Scientist: The target is a bacterial toxin, with this sequence: MSGYQLLPAAVRDVESIWDYIERNWGVKQAEAYLRQIQHAIESVAEHSDFGKRRADIAPVYYSIAVGSHVVFFRIEDGIVVVRVLHQRMDPRAHKLL

The starting binder is a nanobody, numbered sequentially along its chain: QVQLQESGGGLVQAGGSLRLSCAASGTILIIKSTGWYRQAPGKERELVASIESTGGTNYADSVKGRFTISRDNAKNTVYLQMNSLKPEDTAVYYCAVRPRGSRRNSDGYLYWGQGTQVTVSS

All structures and binding outcomes here are computed rather than measured.

What does R100F do? The binder's R100, in CDR3, rests against the toxin's E15 and W18.

Colleague: Computed binding goes down sharply, and the model finds no reliable pose. Phenylalanine could suit a tryptophan neighbour, but acidic E15 probably favors a positive charge.

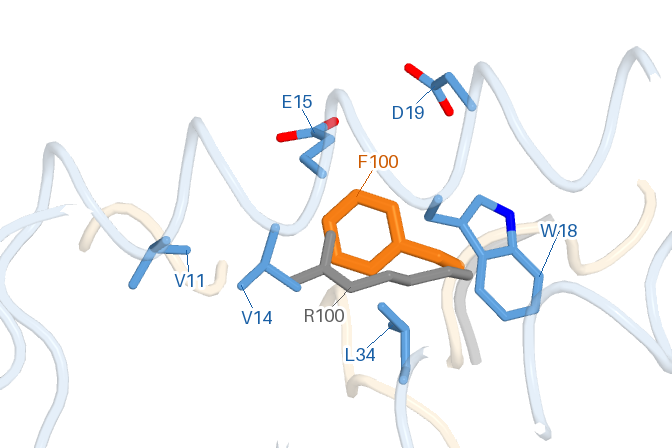
R100F overlaid on the earlier pose, with the old side chain gray, the new one orange, and toxin residues including E15 and W18 blue. In every panel, a dashed line is a polar contact in that particular model; the description keeps to bonds found in a majority of the models.

Scientist: What about L29D, I30R, R100S and G101E? In CDR1, L29 touches toxin L6, L34, I37 and Q38, and I30 touches toxin E31 and L34. Beside R100, G101 grazes toxin W18.

Colleague: This variant comes out far behind in the prediction, without a settled placement. Putting charges against hydrophobic residues may be costly, though no single mutation can be blamed.

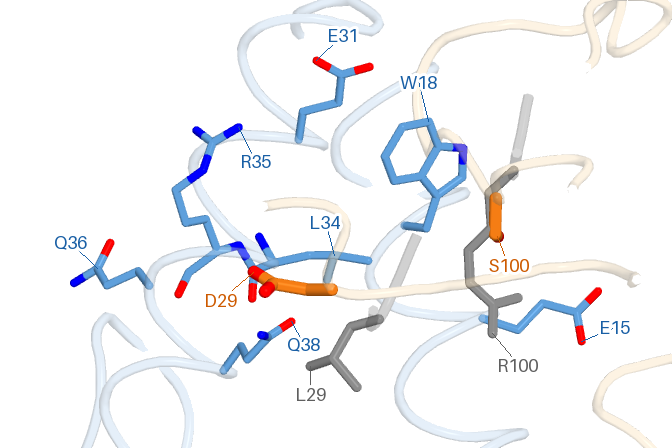
L29D and R100S overlaid on the earlier pose, near toxin E15, W18, L34 and Q38.

Scientist: And T27Y, I28V, R100K and L110S? T27 hydrogen-bonds to toxin R35, I28 contacts toxin Q38, and R100 meets E15 and W18. L110, in CDR3, has no steady partner.

Colleague: It is predicted to bind much more tightly and becomes the reference to build on. Y27 lies against toxin E31, L34 and R35, hydrogen-bonding to the backbones of E31 and R35. K100 adds a salt bridge to toxin E15 and reaches L34, which the binder's L29 leaves. V28 keeps only the backbone hydrogen bond to Q38, and S110 stays free. Y27 and K100 are plausible contributors, but their effects are not separated here.

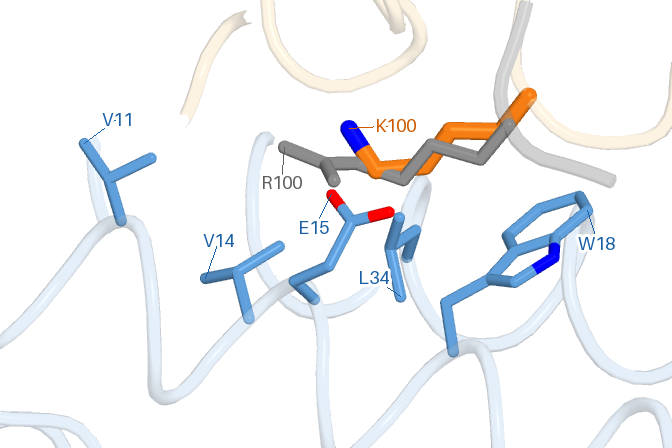
R100K beside toxin E15, W18 and L34.

Scientist: How does K32V fare? K32, in CDR1, forms a salt bridge with toxin E15.

Colleague: It is predicted to diminish binding greatly, leaving the pose uncertain. The likely cause is that valine cannot pair with glutamate's charge.

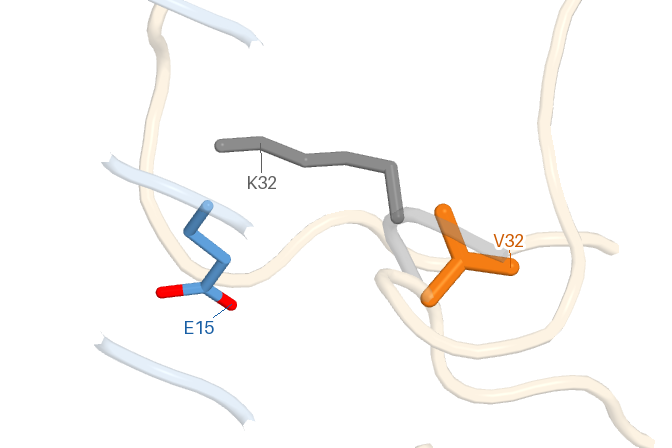
K32V beside toxin E15.

Scientist: Take G26W, V28T, K100I and G101P. G26 and V28 make backbone hydrogen bonds to toxin Q38, K100 pairs with toxin E15, and G101 brushes toxin W18 and E22.

Colleague: Computed binding falls steeply, and no dependable complex emerges. Isoleucine removes a charge, while replacing the glycines may distort both loops.

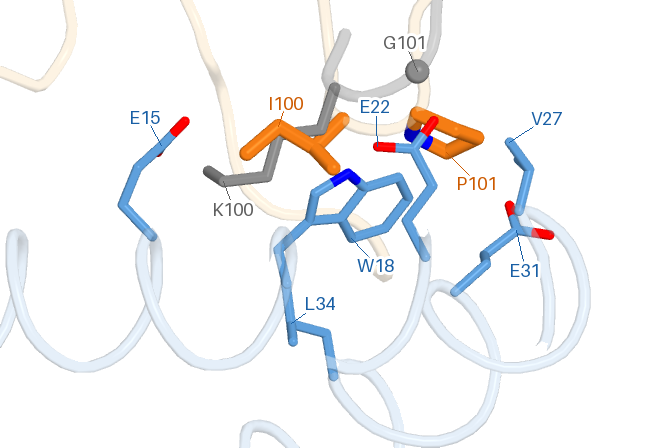
K100I and G101P overlaid on the earlier pose, near toxin E15, W18 and E22.

Scientist: What about Y27H? The tyrosine lies along toxin E31, L34 and R35.

Colleague: That variant is predicted to bind far more weakly and has no clear pose. Histidine's smaller, more polar ring probably cannot reproduce tyrosine's packing and reach.

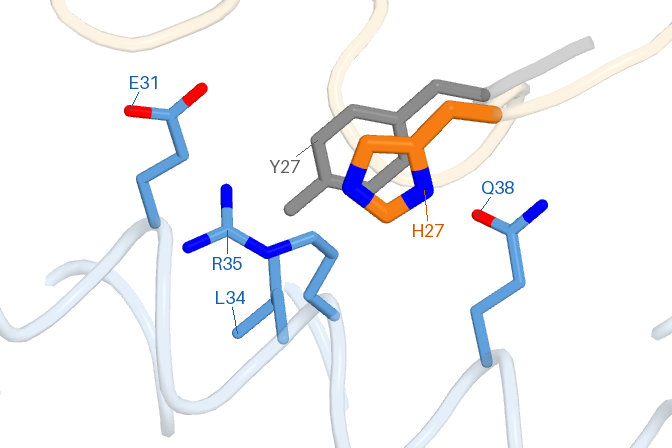
Y27H near toxin E31, L34 and R35.

Scientist: And Y27T, putting the starting residue back at that same patch?

Colleague: Computed binding goes down a long way. Threonine touches only toxin R35, and although the binder's I30 gains contact with toxin L34, that does not compensate. This single reversal shows that tyrosine matters to the reference.

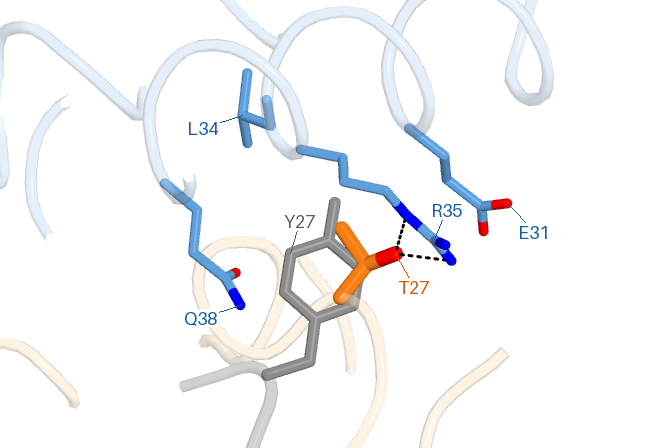
Y27T near toxin E31, L34 and R35.

Scientist: What happens with K32T, at the lysine paired with toxin E15?

Colleague: It lands far behind in the prediction, with no reliable docking. Polar threonine shares valine's fate, suggesting that this position needs charge and length.

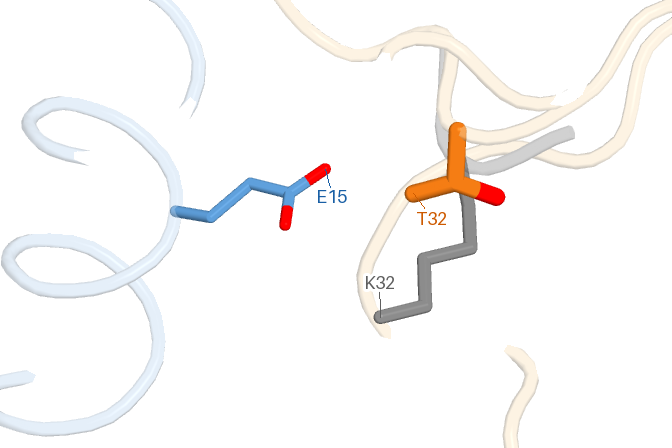
K32T beside toxin E15.

Scientist: Suppose Y27T comes with T57A, K100R and R104S. Y27 covers toxin E31, L34 and R35, and K100 meets toxin E15, W18 and L34. T57 in CDR2 and R104 in CDR3 lack steady contacts.

Colleague: Computed binding goes down, though less than with Y27T alone. T27 keeps only R35, and R100 lacks lysine's salt bridge and L34 contact. Binder L29 regains toxin L34, while binder I30 trades toxin W18 for E31. Which mutation softens the loss is unclear.

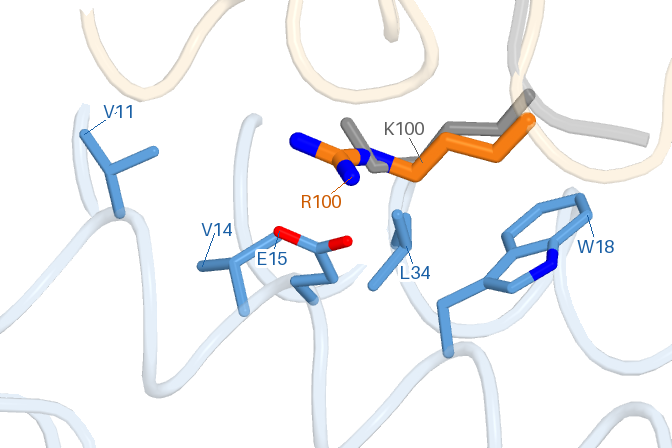
K100R beside toxin E15, W18 and L34.

Scientist: How about G101L? The glycine only skims toxin W18 and E22.

Colleague: Much weaker binding is predicted, and the pose is unresolved. Leucine may be too bulky for this spot or for the loop's shape.

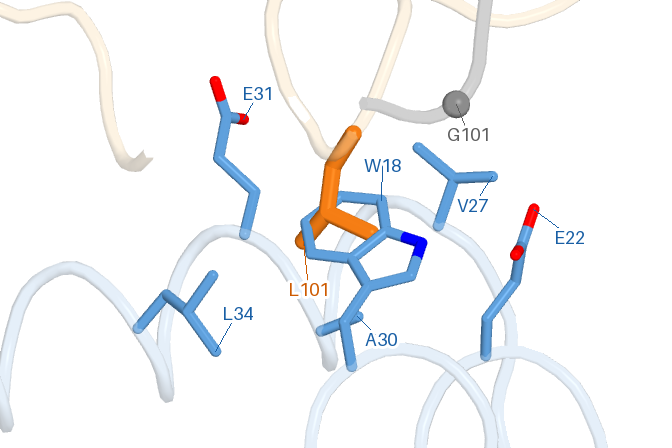
G101L overlaid on the earlier pose, near toxin W18, E22 and V27.

Scientist: And L29Q? L29 sits against toxin L6, I37 and Q38, with a backbone hydrogen bond to Q38.

Colleague: Computed binding drops heavily, with no convincing placement. Glutamine is similar in size, so its polar amide is probably a poor match for this hydrophobic patch.

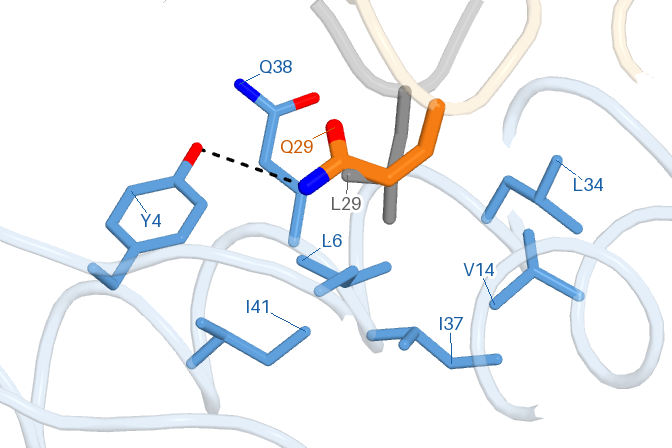
L29Q among toxin L6, I37 and Q38.

Scientist: What do K32R and G101S do together? K32 pairs with toxin E15, and G101 lightly contacts toxin W18 and E22.

Colleague: They are predicted to boost binding, making this the new reference. R32 retains the salt bridge, and S101 settles against W18, which binder I30 leaves. Binder Y27 exchanges its hydrogen bonds to the toxin backbone for packing and a hydrogen bond with toxin H39, and framework K75 reaches toxin M1. Serine may fit where leucine was too large, but either mutation could drive the gain.

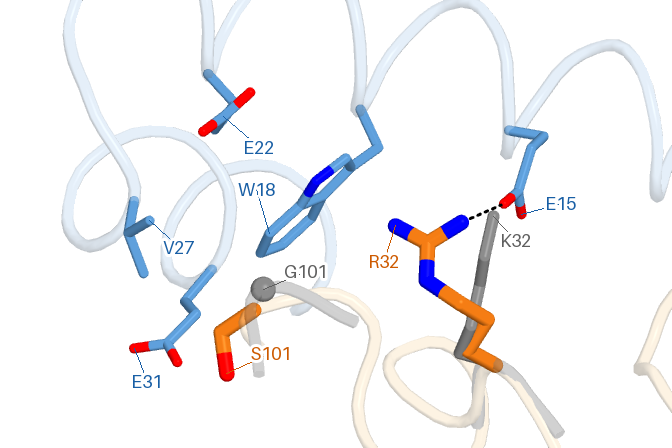
G101S and K32R near toxin E15, W18 and E22.

Scientist: Consider G26L, Y27L, L29G and I30V. On the toxin, G26 bonds to Q38, Y27 meets R35 and H39, L29 contacts L6, I37 and Q38, and I30 grazes L34.

Colleague: The prediction puts it far behind, with no trustworthy pose. Losing the leucine side chain and tyrosine ring probably strips away much of CDR1's packing, though the other mutations may contribute.

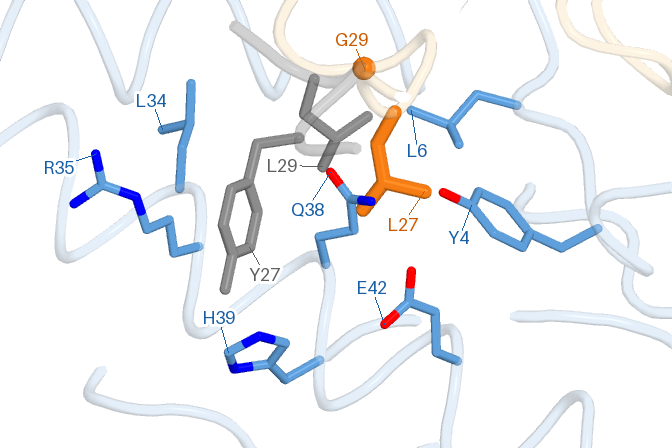
Y27L and L29G overlaid on the earlier pose, near toxin L6, R35, Q38 and H39.

Scientist: What about I30L alone, where isoleucine just reaches toxin L34?

Colleague: Computed binding goes up, and this variant becomes the reference. L30 nestles against toxin E31, L34 and R35. Leucine branches farther from the backbone than isoleucine, which seems to fit this helix surface better.

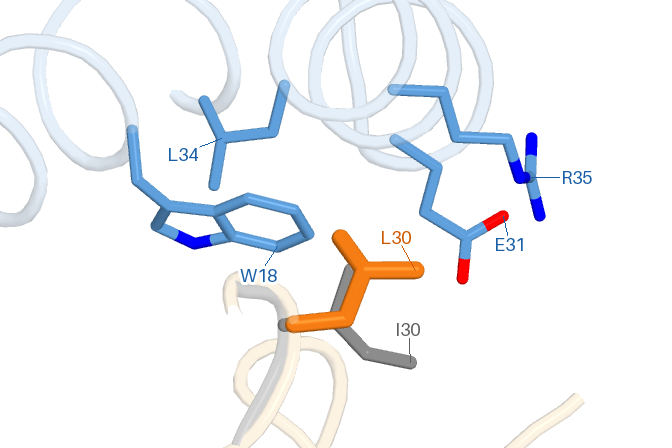
I30L near toxin E31, L34 and R35.

Scientist: And L30F with R32S? L30 has those helix contacts, and R32 pairs with toxin E15.

Colleague: The pair is predicted to diminish binding substantially. F30 keeps the same partners, but S32 loses the salt bridge, and framework A74 loses a hydrogen bond to toxin S2. Binder R103 picks up salt bridges with toxin E15 and D19, and binder Y27 reaches toxin Q38, without making up the difference. The earlier single mutations point to position 32, although phenylalanine may also cost something.

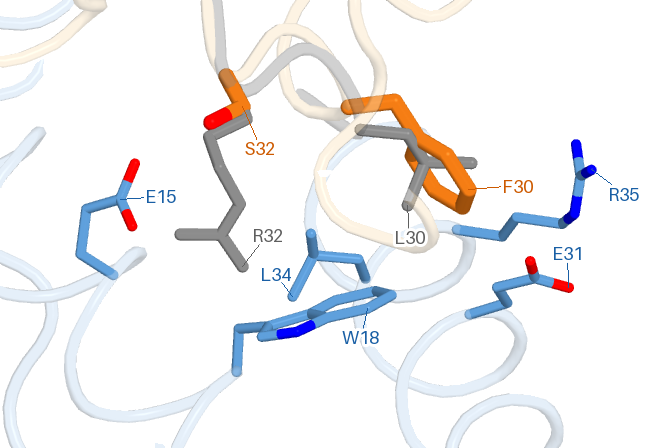
L30F and R32S near toxin E15, E31, L34 and R35.

Scientist: How do G26P, Y27R, I31V and R32K fare? G26 bonds to toxin Q38, Y27 meets toxin R35 and H39, and R32 pairs with toxin E15. I31 has no lasting contact.

Colleague: Computed binding goes far down, and the placement is uncertain. Proline restricts the backbone, and arginine at 27 may repel toxin R35, but neither effect is isolated.

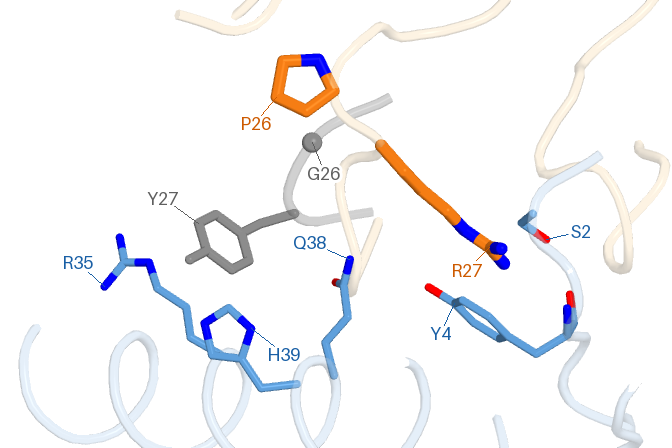
Y27R and G26P overlaid on the earlier pose, near toxin R35, Q38 and H39.

Scientist: What of L29Y, at the leucine against toxin L6, I37 and Q38?

Colleague: It is predicted to bind much more weakly, with no well-defined complex. Taken with glutamine's result, this suggests that the site selects for both hydrophobicity and size.

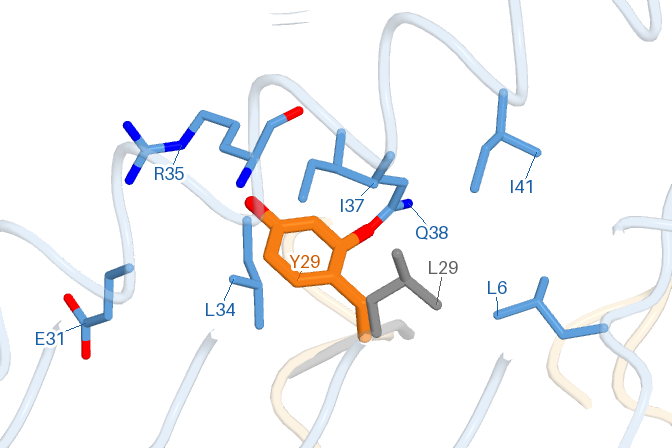
L29Y among toxin L6, I37 and Q38.

Scientist: And G26N? The glycine's backbone hydrogen-bonds to toxin Q38.

Colleague: That comes out far behind in the prediction. The bond survives, but binder Y27 loses toxin H39, and binder Q1 loses its hydrogen bond to toxin R35. Glycine may allow a loop shape that positions those residues.

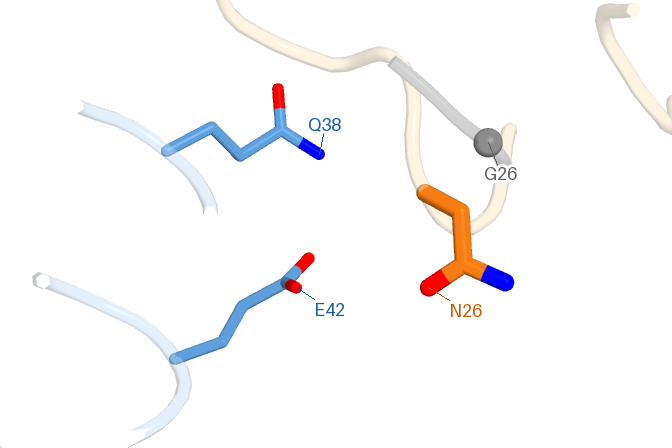
G26N near toxin Q38 and E42.

Scientist: Which design is best overall?

Colleague: The reference carrying T27Y, I28V, I30L, K32R, R100K, G101S and L110S. It has a confidently modelled interface and is predicted to bind far more tightly than the start. Its sequence is: QVQLQESGGGLVQAGGSLRLSCAASGYVLLIRSTGWYRQAPGKERELVASIESTGGTNYADSVKGRFTISRDNAKNTVYLQMNSLKPEDTAVYYCAVRPKSSRRNSDGYSYWGQGTQVTVSS

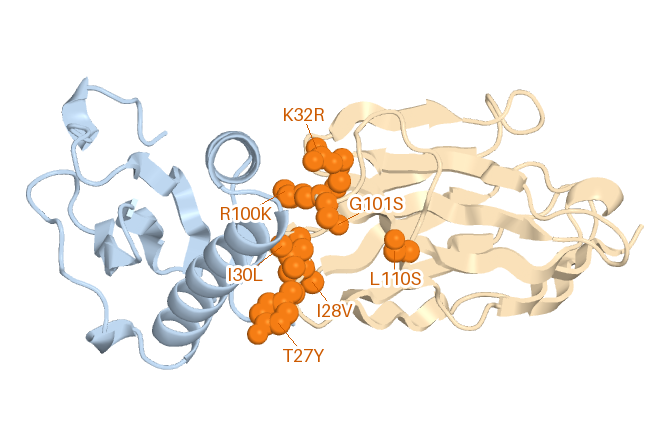
The final complex, with the toxin pale blue, the binder pale orange, and side chains that differ from the start as orange spheres.

Scientist: So what does this target want from a binder?

Colleague: The predictions favor a CDR1 fitted closely to the toxin helix running from E31 through H39. That means glycine at 26, tyrosine at 27 for packing and hydrogen bonding, and leucines at 29 and 30 for hydrophobic fit, with the backbones of 26, 28 and 29 bonding to toxin Q38.

Toxin E15 favors long, positive side chains, here the binder's R32 and K100, with further contacts from S53 and T54 in CDR2. A small residue at 101, such as serine, suits the space beside toxin W18. Framework residues 74 to 76 touch the toxin's N-terminal stretch, though their preferences are untested.

The predictions argue against short, neutral residues at 32, polar or larger ones at 29, smaller replacements for tyrosine at 27, and added bulk at 26 or 101.